# Interface variants of a nanobody against the sulfur carrier protein ThiS

The target was the bacterial sulfur carrier protein ThiS.

Target sequence: MPTPLGRQCETMKVIIRNPRRQELEVHGRRRVADLLRELGLNPESHVVIRGDDLLTSDEWLQETDTVEVVSAISGGQG

Starting nanobody, numbered sequentially along the chain: AVQLQASGGGFVQPGGSLRLSCAASGFTDSINGMGWFRQAPGKEREFVSAIIGSSGSIYYADSVKGRFTISRDNSKNTVYLQMNSLRAEDTATYYCAASTRPGLVQTSTYDYWGQGTQVTVSS

Predicted starting complex, target first:
């Protein structure tokens, strides 16, 4: 349901870092696991970060969030 | 046979609008997602927009946000891309793609591709 009286649609920003940086506008809330599945990314090899927080697969992503999707890191490179 | 028929391309001035259509036929399984990619000469094909699943989850590349709108008809076999406020950098061949499985922003996950329709934005 859009806002009852609002004229704004809020959209999530998703930044995919690997293999190359892509920035996406995503409509609708969903769980982390659902986002990764829709992107075709394996949740066992990718993590979703909101600000400084690493999110678990069952957490909800809201339409106001900005998140980054990164490959699992094995060596401490950024 | 499975076919994706893309149409609606053309020549427009900057600031103009175009509406692309892509109709899918010949599918025996449910289409999971349909989307648009574009490729300018000498560049890799890049994601533009997609609509996925029965719920109709919508994705846009950040470069087209606020200017392009994807929609899908009730049969879920036709998608449209309304392109407003067109710029020279939008010049490309636009390809419709479809998948029966997840994977929306990676070209490798789309199993079916249309022939492409040319969009040229120039004064």
């Amino acid at each position: 349901m859009p806002t009852p009286l609002g004229r704004q649609c809020e959209t999530m920003k998703v930044i995919i870092r690997n293999p190359r940086r892509q920035e996406l506008e995503v409509h609708g809330r969903r769980r982390v696991a659902d986002l990764l599945r829709e992107l075709g990314l394996n949740p066992e090899s990718h993590v979703v970060i909101r600000g400084d927080d690493l999110l678990t697969s069952d957490e909800w992503l809201q339409e106001t969030d900005t998140v980054e999707v990164v490959s699992a890191i094995s060596g401490g490179q950024g | 046979a499975v076919q994706l028929q893309a149409s609606g391309g053309g020549f427009v001035q900057p600031g103009g609008s175009l509406r692309l259509s892509c109709a899918a036929s010949g599918f025996t399984d449910s289409i999971n997602g349909m989307g648009w990619f574009r490729q300018a000469p000498g560049k890799e094909r890049e994601f533009v927009s997609a609509i996925i699943g029965s719920s109709g989850s919508i994705y846009y590349a950040d470069s087209v946000k606020g200017r392009f709108t994807i929609s899908r008809d009730n049969s879920k076999n036709t998608v449209y891309l309304q392109m407003n406020s067109l710029r020279a950098e939008d010049t490309a061949t636009y390809y419709c793609a479809a998948s029966t499985r997840p994977g929306l922003v990676q070209t490798s996950t789309y199993d079916y591709w249309g022939q492409g329709t040319q969009v040229t934005v120039s004064s």

All structures, and the direction of every change in binding, were computed and were not checked by experiment.

## Ile52→Arg + Leu104→Met

Swapping binder Ile52 in CDR2 for arginine and Leu104 in CDR3 for methionine gave a poorer predicted binder than the starting design, which remained the baseline. Ile52 had rested against target Glu38, and Leu104 against target Leu39. The variant could not be placed reliably on the target. Although arginine might seem a natural partner for a glutamate, it may have been too large here; its effect could not be separated from that of the methionine.

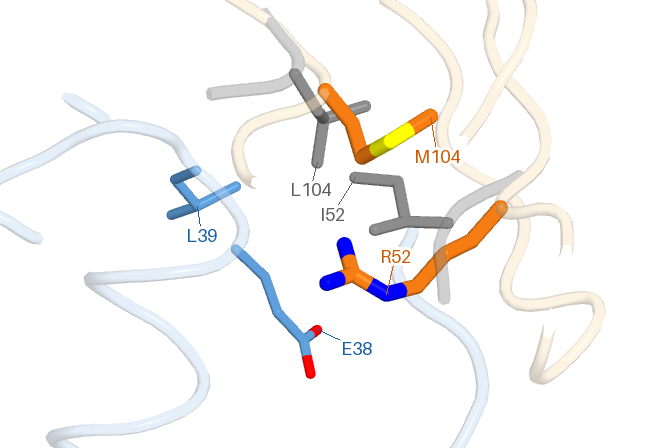
Ile52→Arg and Leu104→Met beside target Glu38 and Leu39, with old side chains in gray, new ones in orange and target residues in blue. The close-ups each come from a single predicted structure, whose polar contacts are dashed; a bond that most other predictions lack is treated as absent in the text.

## Tyr59→Glu

Glutamate in place of binder Tyr59 was predicted to be harmful. This CDR2 tyrosine had packed against target Val26, Leu35, Glu38 and Leu39 and hydrogen-bonded to that same Glu38. Without it, no dependable binding geometry emerged. The swap probably cost the ring that covered a largely hydrophobic patch, while also bringing a negative charge close to the target's carboxylate.

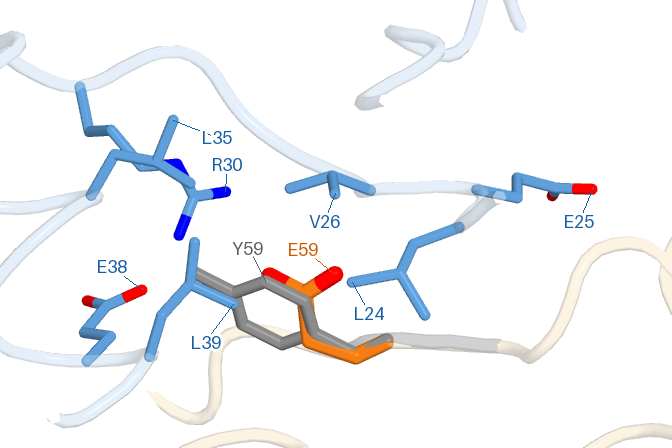
Tyr59→Glu, superimposed on the baseline pose, with target Val26, Leu35, Glu38 and Leu39.

## Asp29→Ser + Val105→Ile + Thr109→Asn

A variant with Ser29 in CDR1 and Ile105 and Asn109 in CDR3 came out ahead in the prediction and became the baseline. Binder position 29 made no lasting contact before or after, and Ile105 lay against target Leu24 and Leu39 as the valine had. Asn109 brushed target Gly40, whereas the threonine had no steady partner. That added reach may have helped, but the contacts changed too little to assign the gain to any one swap.

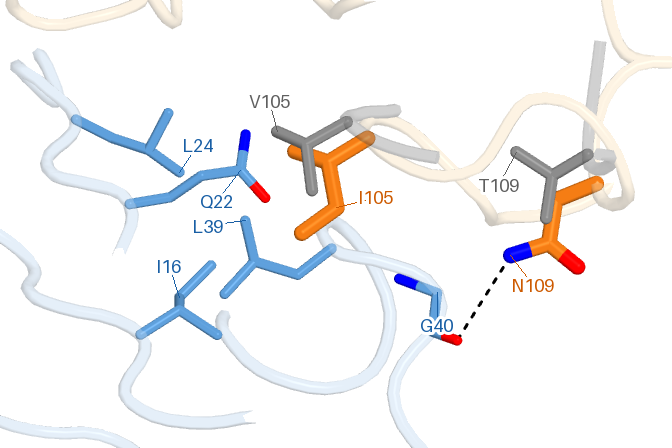
Val105→Ile and Thr109→Asn near target Leu24, Leu39 and Gly40.

## Ile105→Arg + Gln106→Leu

Placing Arg105 and Leu106 in CDR3 was predicted to be harmful. The arginine left the isoleucine's partners, target Leu24 and Leu39, to lie against target Ile16 and Gln22 and hydrogen-bond to the latter. Leu106 lost the glutamine's faint contact with target Leu41. Binder Ser55 and the backbone of Gly103 gained hydrogen bonds to target Glu38, but these apparently did not make up for the lost packing on the leucines.

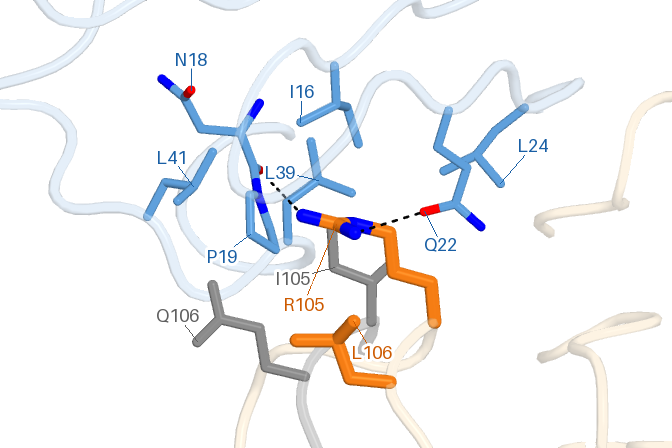
Ile105→Arg and Gln106→Leu among target Ile16, Gln22, Leu24, Leu39 and Leu41.

## Ser57→Arg + Tyr59→His + Leu104→Ile

With Arg57, His59 and Ile104, the nanobody fell far behind in the prediction, and its position on the target was uncertain. In the baseline, CDR2 Ser57 grazed target Arg30 and Glu38, while Leu104 shared a backbone hydrogen bond with target Glu38. An arginine at 57 may have been repelled by target Arg30, and histidine would offer the hydrophobic patch a smaller, more polar ring than Tyr59 did.

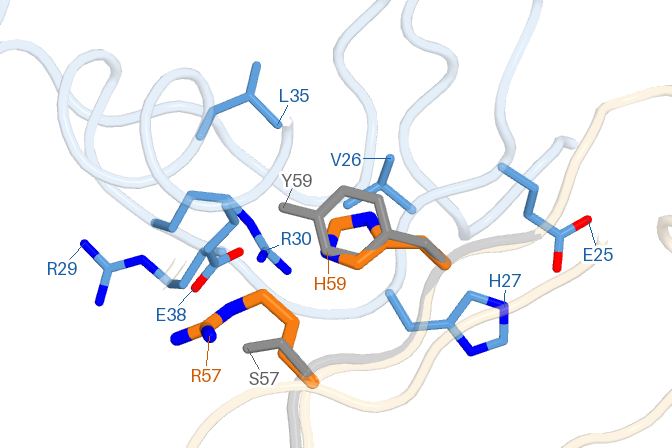
Tyr59→His and Ser57→Arg, overlaid on the baseline pose, with target Val26, Arg30, Leu35 and Glu38.

## Ser57→Glu + Ile58→Tyr + Tyr59→Asp

Rewriting this CDR2 stretch as Glu57, Tyr58 and Asp59 produced a much poorer predicted binder, with no trustworthy model of the complex. Binder Ile58 had packed against His27 in a target strand, their backbones joined by hydrogen bonding. Its neighbors Ser57 and Tyr59 both reached target Glu38, so acids at these positions plausibly added charge repulsion to the loss of the Tyr59 ring.

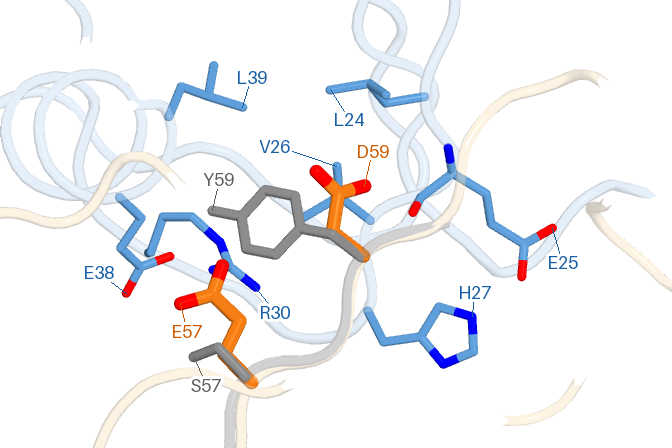
Tyr59→Asp and Ser57→Glu, placed on the baseline pose, with target Val26, His27, Arg30 and Glu38.

## Ile58→Thr + Gly103→Ala + Tyr110→Asn

The combination of Thr58 in CDR2 with Ala103 and Asn110 in CDR3 was predicted to be very harmful. No clear binding mode was found. Binder Gly103 had skimmed the target from Arg37 to Gly40, where a helix ends, while Tyr110 had no regular partner. Even a methyl group at 103 might have crowded that helix, and threonine would give target His27 less nonpolar surface than isoleucine.

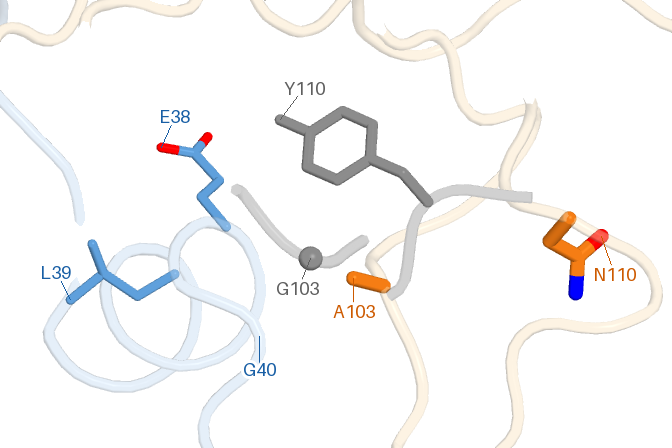
Gly103→Ala and Tyr110→Asn, superimposed on the baseline pose, with target Glu38, Leu39 and Gly40.

## Ser57→Gln + Leu104→Tyr + Ile105→Leu

The variant carrying Gln57, Tyr104 and Leu105 came out behind in the prediction. Binder Ser57 had lain near target Arg30 and Glu38, Leu104 had bonded to the backbone of that glutamate, and Ile105 had covered target Leu24 and Leu39. Larger residues at 57 and 104 may have fitted poorly around the helix, but the modelled complex was too uncertain to show the new contacts.

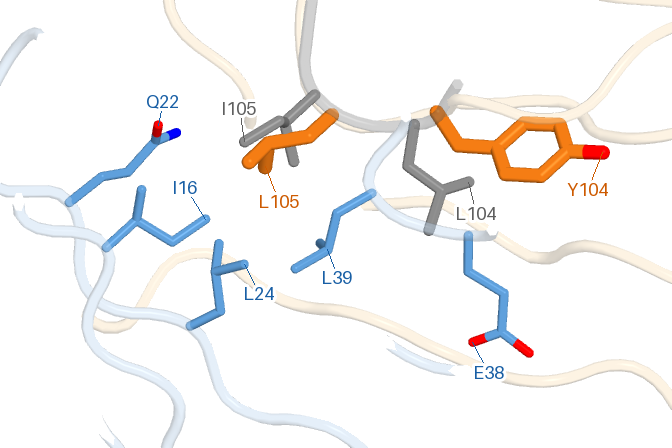
Ile105→Leu and Leu104→Tyr near target Leu24, Glu38 and Leu39.

## Tyr110→Asn

On its own, asparagine in place of binder Tyr110 was predicted to be harmless, leaving the design about level with the baseline, and it was not carried forward. Neither residue engaged the target consistently. The large loss seen when this swap accompanied Ile58→Thr + Gly103→Ala therefore probably arose from one or both of those changes.

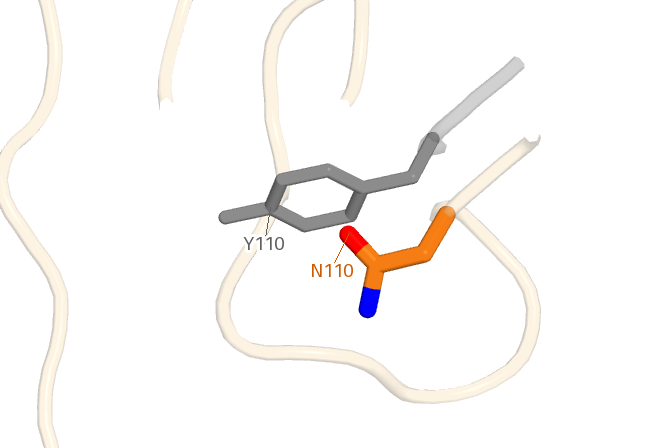
Tyr110→Asn, with no target residue near enough to be shown.

## Ile52→Tyr + Gly103→Thr

Introducing Tyr52 and Thr103 made the nanobody a poorer predicted binder and left its placement unresolved. In the baseline, Ile52 only just reached target Glu38, and Gly103 lay lightly along the end of the same helix. Both swaps added bulk beside this part of the target, which suggested crowding without identifying the position responsible.

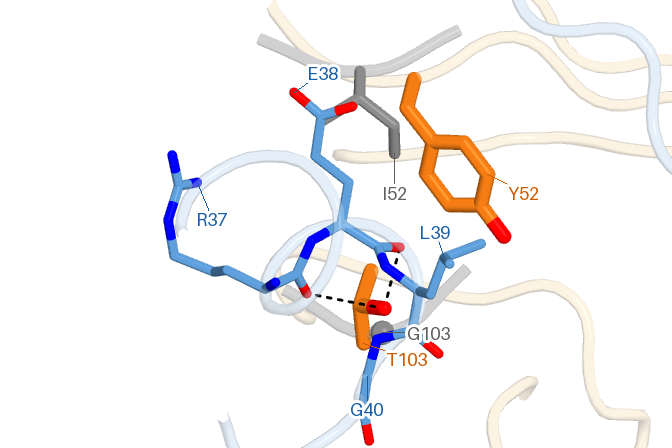
Gly103→Thr and Ile52→Tyr beside target Arg37, Glu38, Leu39 and Gly40.

## Leu104→Gln

The single swap of binder Leu104 for glutamine was predicted to be harmful. The backbone hydrogen bond with target Glu38 survived, and binder Gly103 gained a backbone bond with target Arg37, so the contacts did not explain the loss. Leucine's hydrophobic side chain may have suited this part of the interface better than a polar amide.

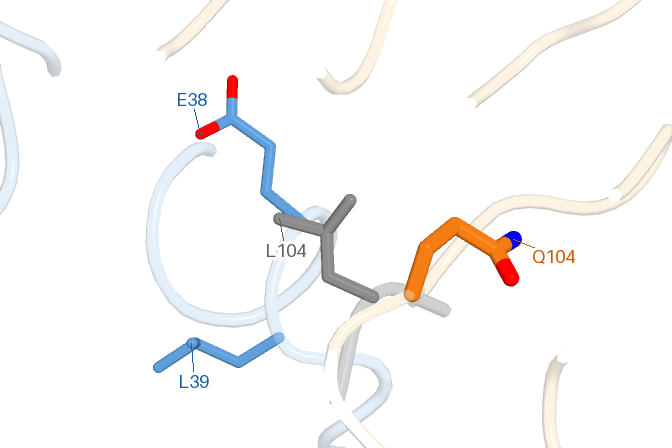
Leu104→Gln next to target Glu38 and Leu39.

## Gly33→Ala + Ser108→Met + Asn109→Thr

Ala33 in CDR1, together with Met108 and Thr109 in CDR3, put the variant behind in the prediction. It did not settle convincingly on the target. Of the replaced binder residues, only Asn109 had touched the target, and only lightly, at target Gly40. Losing that contact may have mattered, as may a change in loop shape caused by the other swaps.

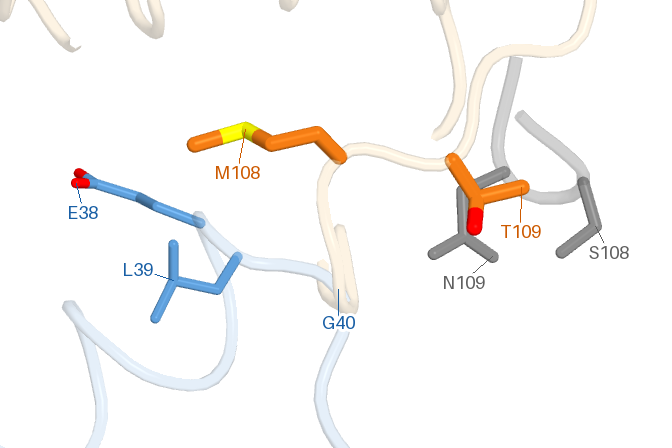
Asn109→Thr and Ser108→Met, overlaid on the baseline pose, with target Glu38, Leu39 and Gly40.

## Ser57→Asp + Gly103→Phe

Aspartate at binder position 57 and phenylalanine at 103 were together predicted to be strongly harmful, and no reliable complex was obtained. The aspartate would bring a negative charge near target Glu38, although target Arg30 was also close. The phenylalanine would need room for a ring where glycine had passed along target Arg37 to Gly40. Every variant that enlarged position 103 had fared poorly, though always in the company of other swaps.

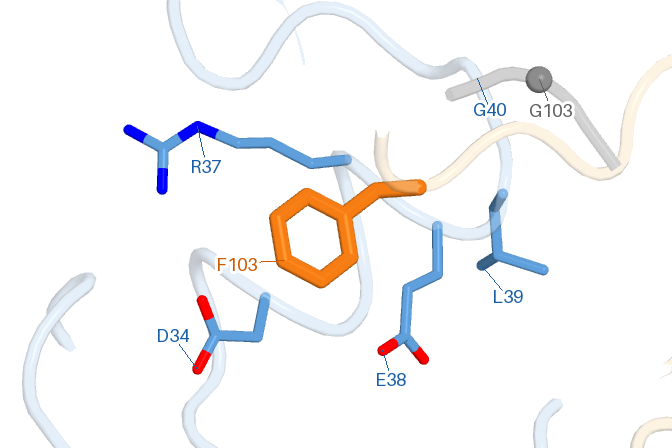
Gly103→Phe, placed on the baseline pose, with target Asp34, Arg37, Glu38, Leu39 and Gly40.

## Ser57→Thr + Tyr59→Phe + Ile105→Val

The nanobody with Thr57, Phe59 and Val105 was a far poorer predicted binder, with an ill-defined binding mode. Phenylalanine kept the ring of Tyr59 but lacked the hydroxyl for bonding to target Glu38. Threonine added a methyl group near that glutamate, and valine shortened the side chain facing target Leu24 and Leu39. Because Val105 had been accommodated in the starting design, the CDR2 swaps were the likelier cause.

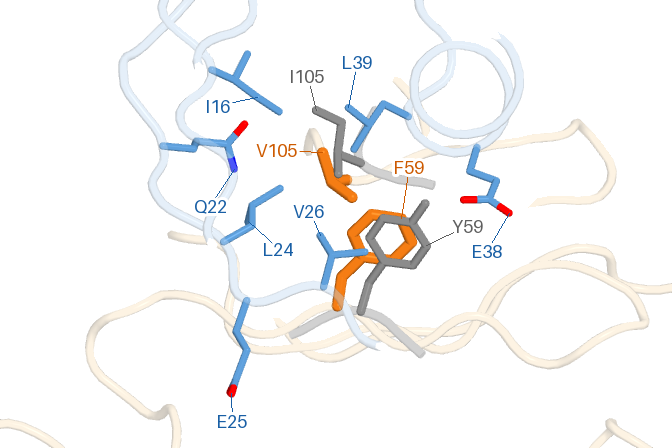
Tyr59→Phe and Ile105→Val near target Leu24, Val26, Glu38 and Leu39.

## Tyr59→Val + Pro102→Trp + Ile105→Val

A variant combining Val59, Trp102 and Val105 came out far behind in the prediction, and its contacts could not be established. Valine, although hydrophobic, was probably too short to replace Tyr59 across target Val26, Leu35 and Leu39, and its side chain could not bond to target Glu38. Tryptophan also introduced a large ring where CDR3 Pro102 had only grazed target Arg37 and Gly40.

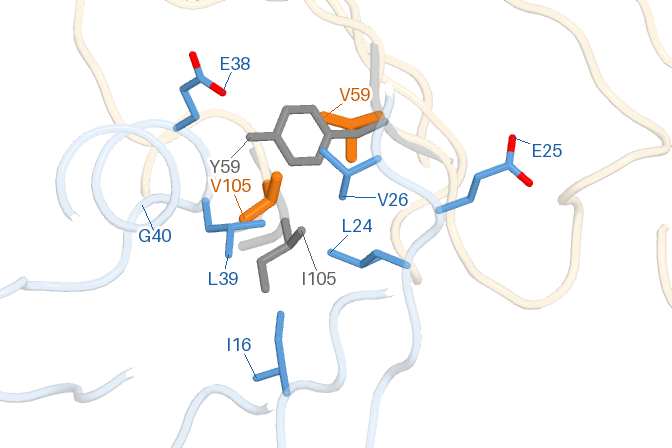
Tyr59→Val and Ile105→Val, superimposed on the baseline pose, with target Leu24, Val26, Glu38 and Leu39.

## Tyr59→Val + Asn109→Thr

Pairing Val59 with Thr109 in the binder was predicted to be very harmful and again yielded no credible arrangement of the two proteins. Binder Pro102 and Ile105 were intact, so a large loss did not require changing them. Asn109 had made only a glancing contact with target Gly40, which left the removal of the tyrosine's broad packing and hydrogen bond as the more plausible explanation.

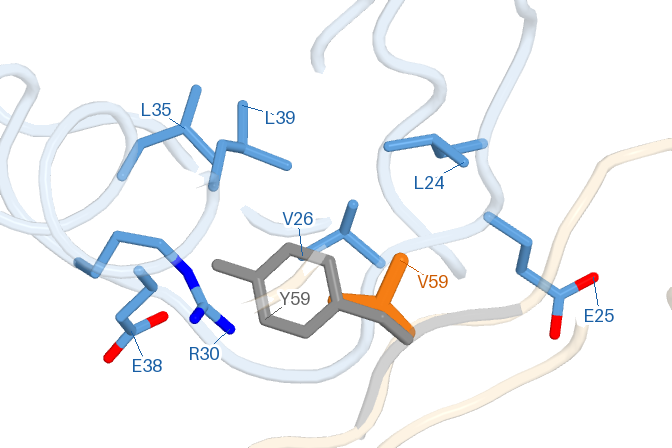
Tyr59→Val, overlaid on the baseline pose, with target Val26, Leu35, Glu38 and Leu39.

## Ile105→Val + Asn109→Gln

Placing Val105 and Gln109 in CDR3 gave a better predicted binder, which became the baseline. Val105 kept contact with target Leu24 but no longer packed against target Leu39. Gln109, one methylene longer than asparagine, hydrogen-bonded to the backbone of target Leu39. Binder Gly103 also gained a backbone bond with target Glu38, and binder Gln106 settled against target Pro19. The glutamine's reach was a plausible source of the gain, although neither swap was tested alone.

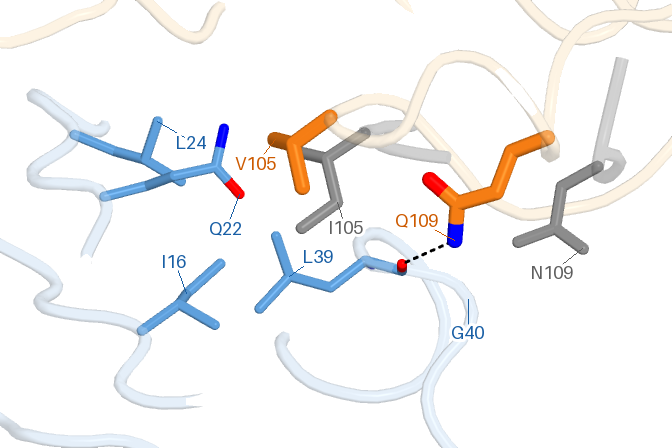
Ile105→Val and Asn109→Gln near target Leu24, Leu39 and Gly40.

## Ile52→Leu + Arg101→Thr + Gln109→Thr

With Leu52, Thr101 and Thr109, the nanobody came out behind the new baseline in the prediction. Leu52 leaned on target Glu38 as isoleucine had, and CDR3 position 101 had no steady partner in either form. Thr109 lost the bond to the backbone of target Leu39. Binder Gln106 also left target Pro19, while binder Leu104 regained its backbone bond with target Glu38. The result was consistent with a preference for a long amide at 109.

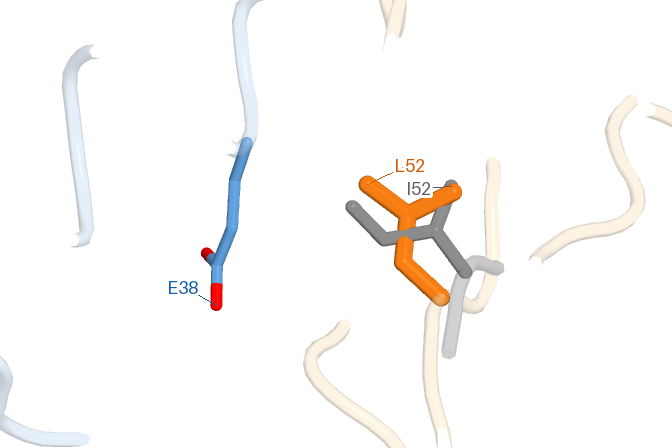
Ile52→Leu beside target Glu38.

## Ile52→Gly

Glycine in place of binder Ile52 was predicted to be very helpful, and the swap was kept. Position 52 gave up its contact with target Glu38, and the CDR3 contacts rearranged. The backbone bond to that glutamate passed from binder Gly103 to Leu104, and Val105 took over from Leu104 in packing against target Leu39. Val105 also gained a backbone hydrogen bond to target Gln22. The isoleucine may therefore have been an obstruction whose removal let the nanobody sit more favorably.

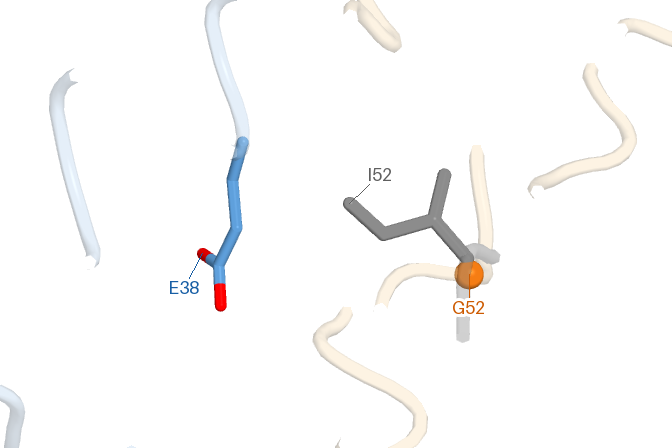
Ile52→Gly beside target Glu38.

## The final design and the preferences of ThiS

The Ile52→Gly variant was the best design overall and a far better predicted binder than the start, with a confidently modelled interface. Its net changes were Asp29→Ser + Ile52→Gly + Thr109→Gln, position 105 having returned to valine.

Final sequence: AVQLQASGGGFVQPGGSLRLSCAASGFTSSINGMGWFRQAPGKEREFVSAIGGSSGSIYYADSVKGRFTISRDNSKNTVYLQMNSLRAEDTATYYCAASTRPGLVQTSQYDYWGQGTQVTVSS

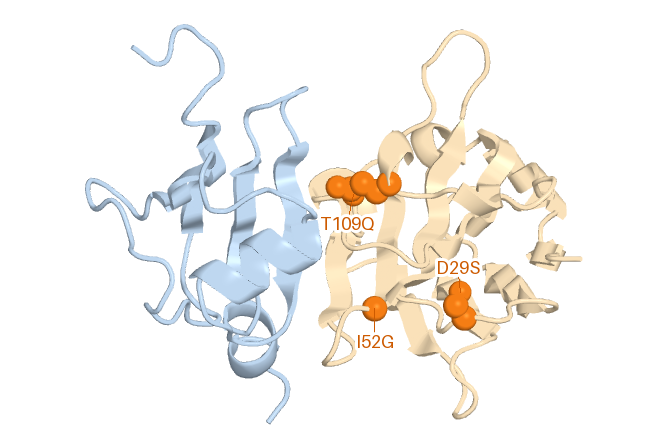
The whole final complex, with the target in pale blue, the binder in pale orange and side chains that differ from the start as orange spheres.

The predictions favored a binder that engaged both a strand and a helix of ThiS. Along the strand, binder Ile58, Tyr60 and Asp62 paired through their backbones with target His27, Glu25 and Glu23, respectively. Framework Phe47 and Lys65 rested on target Leu24 and Glu25, and binder Glu44 formed a salt bridge with target Arg20. The framework was never varied, so its side-chain preferences remained untested, as did the cost of having binder Asp62 close to the like charge of target Glu23.

Toward the helix, the clearest preference was for tyrosine at binder position 59, with a ring to cover target Val26, Leu35 and Leu39 and a hydroxyl for target Glu38. Beside it, the predictions favored a small, neutral serine at 57, hydrogen-bonded to target Arg30 and Glu38. In CDR3 they favored leucine at 104, a branched hydrophobic residue at 105 against target Leu24 and Leu39, and a glutamine at 109 long enough to reach the target backbone. Glycine was preferred at 52 and probably at 103.

The predictions argued against replacing Tyr59, against bulk at 52 or 103, against a larger or charged residue at 57, and against polar or charged side chains at 104 and 105. Among these preferences, only those at 52, 59 and 104 were supported by single swaps; the rest were inferred from combinations.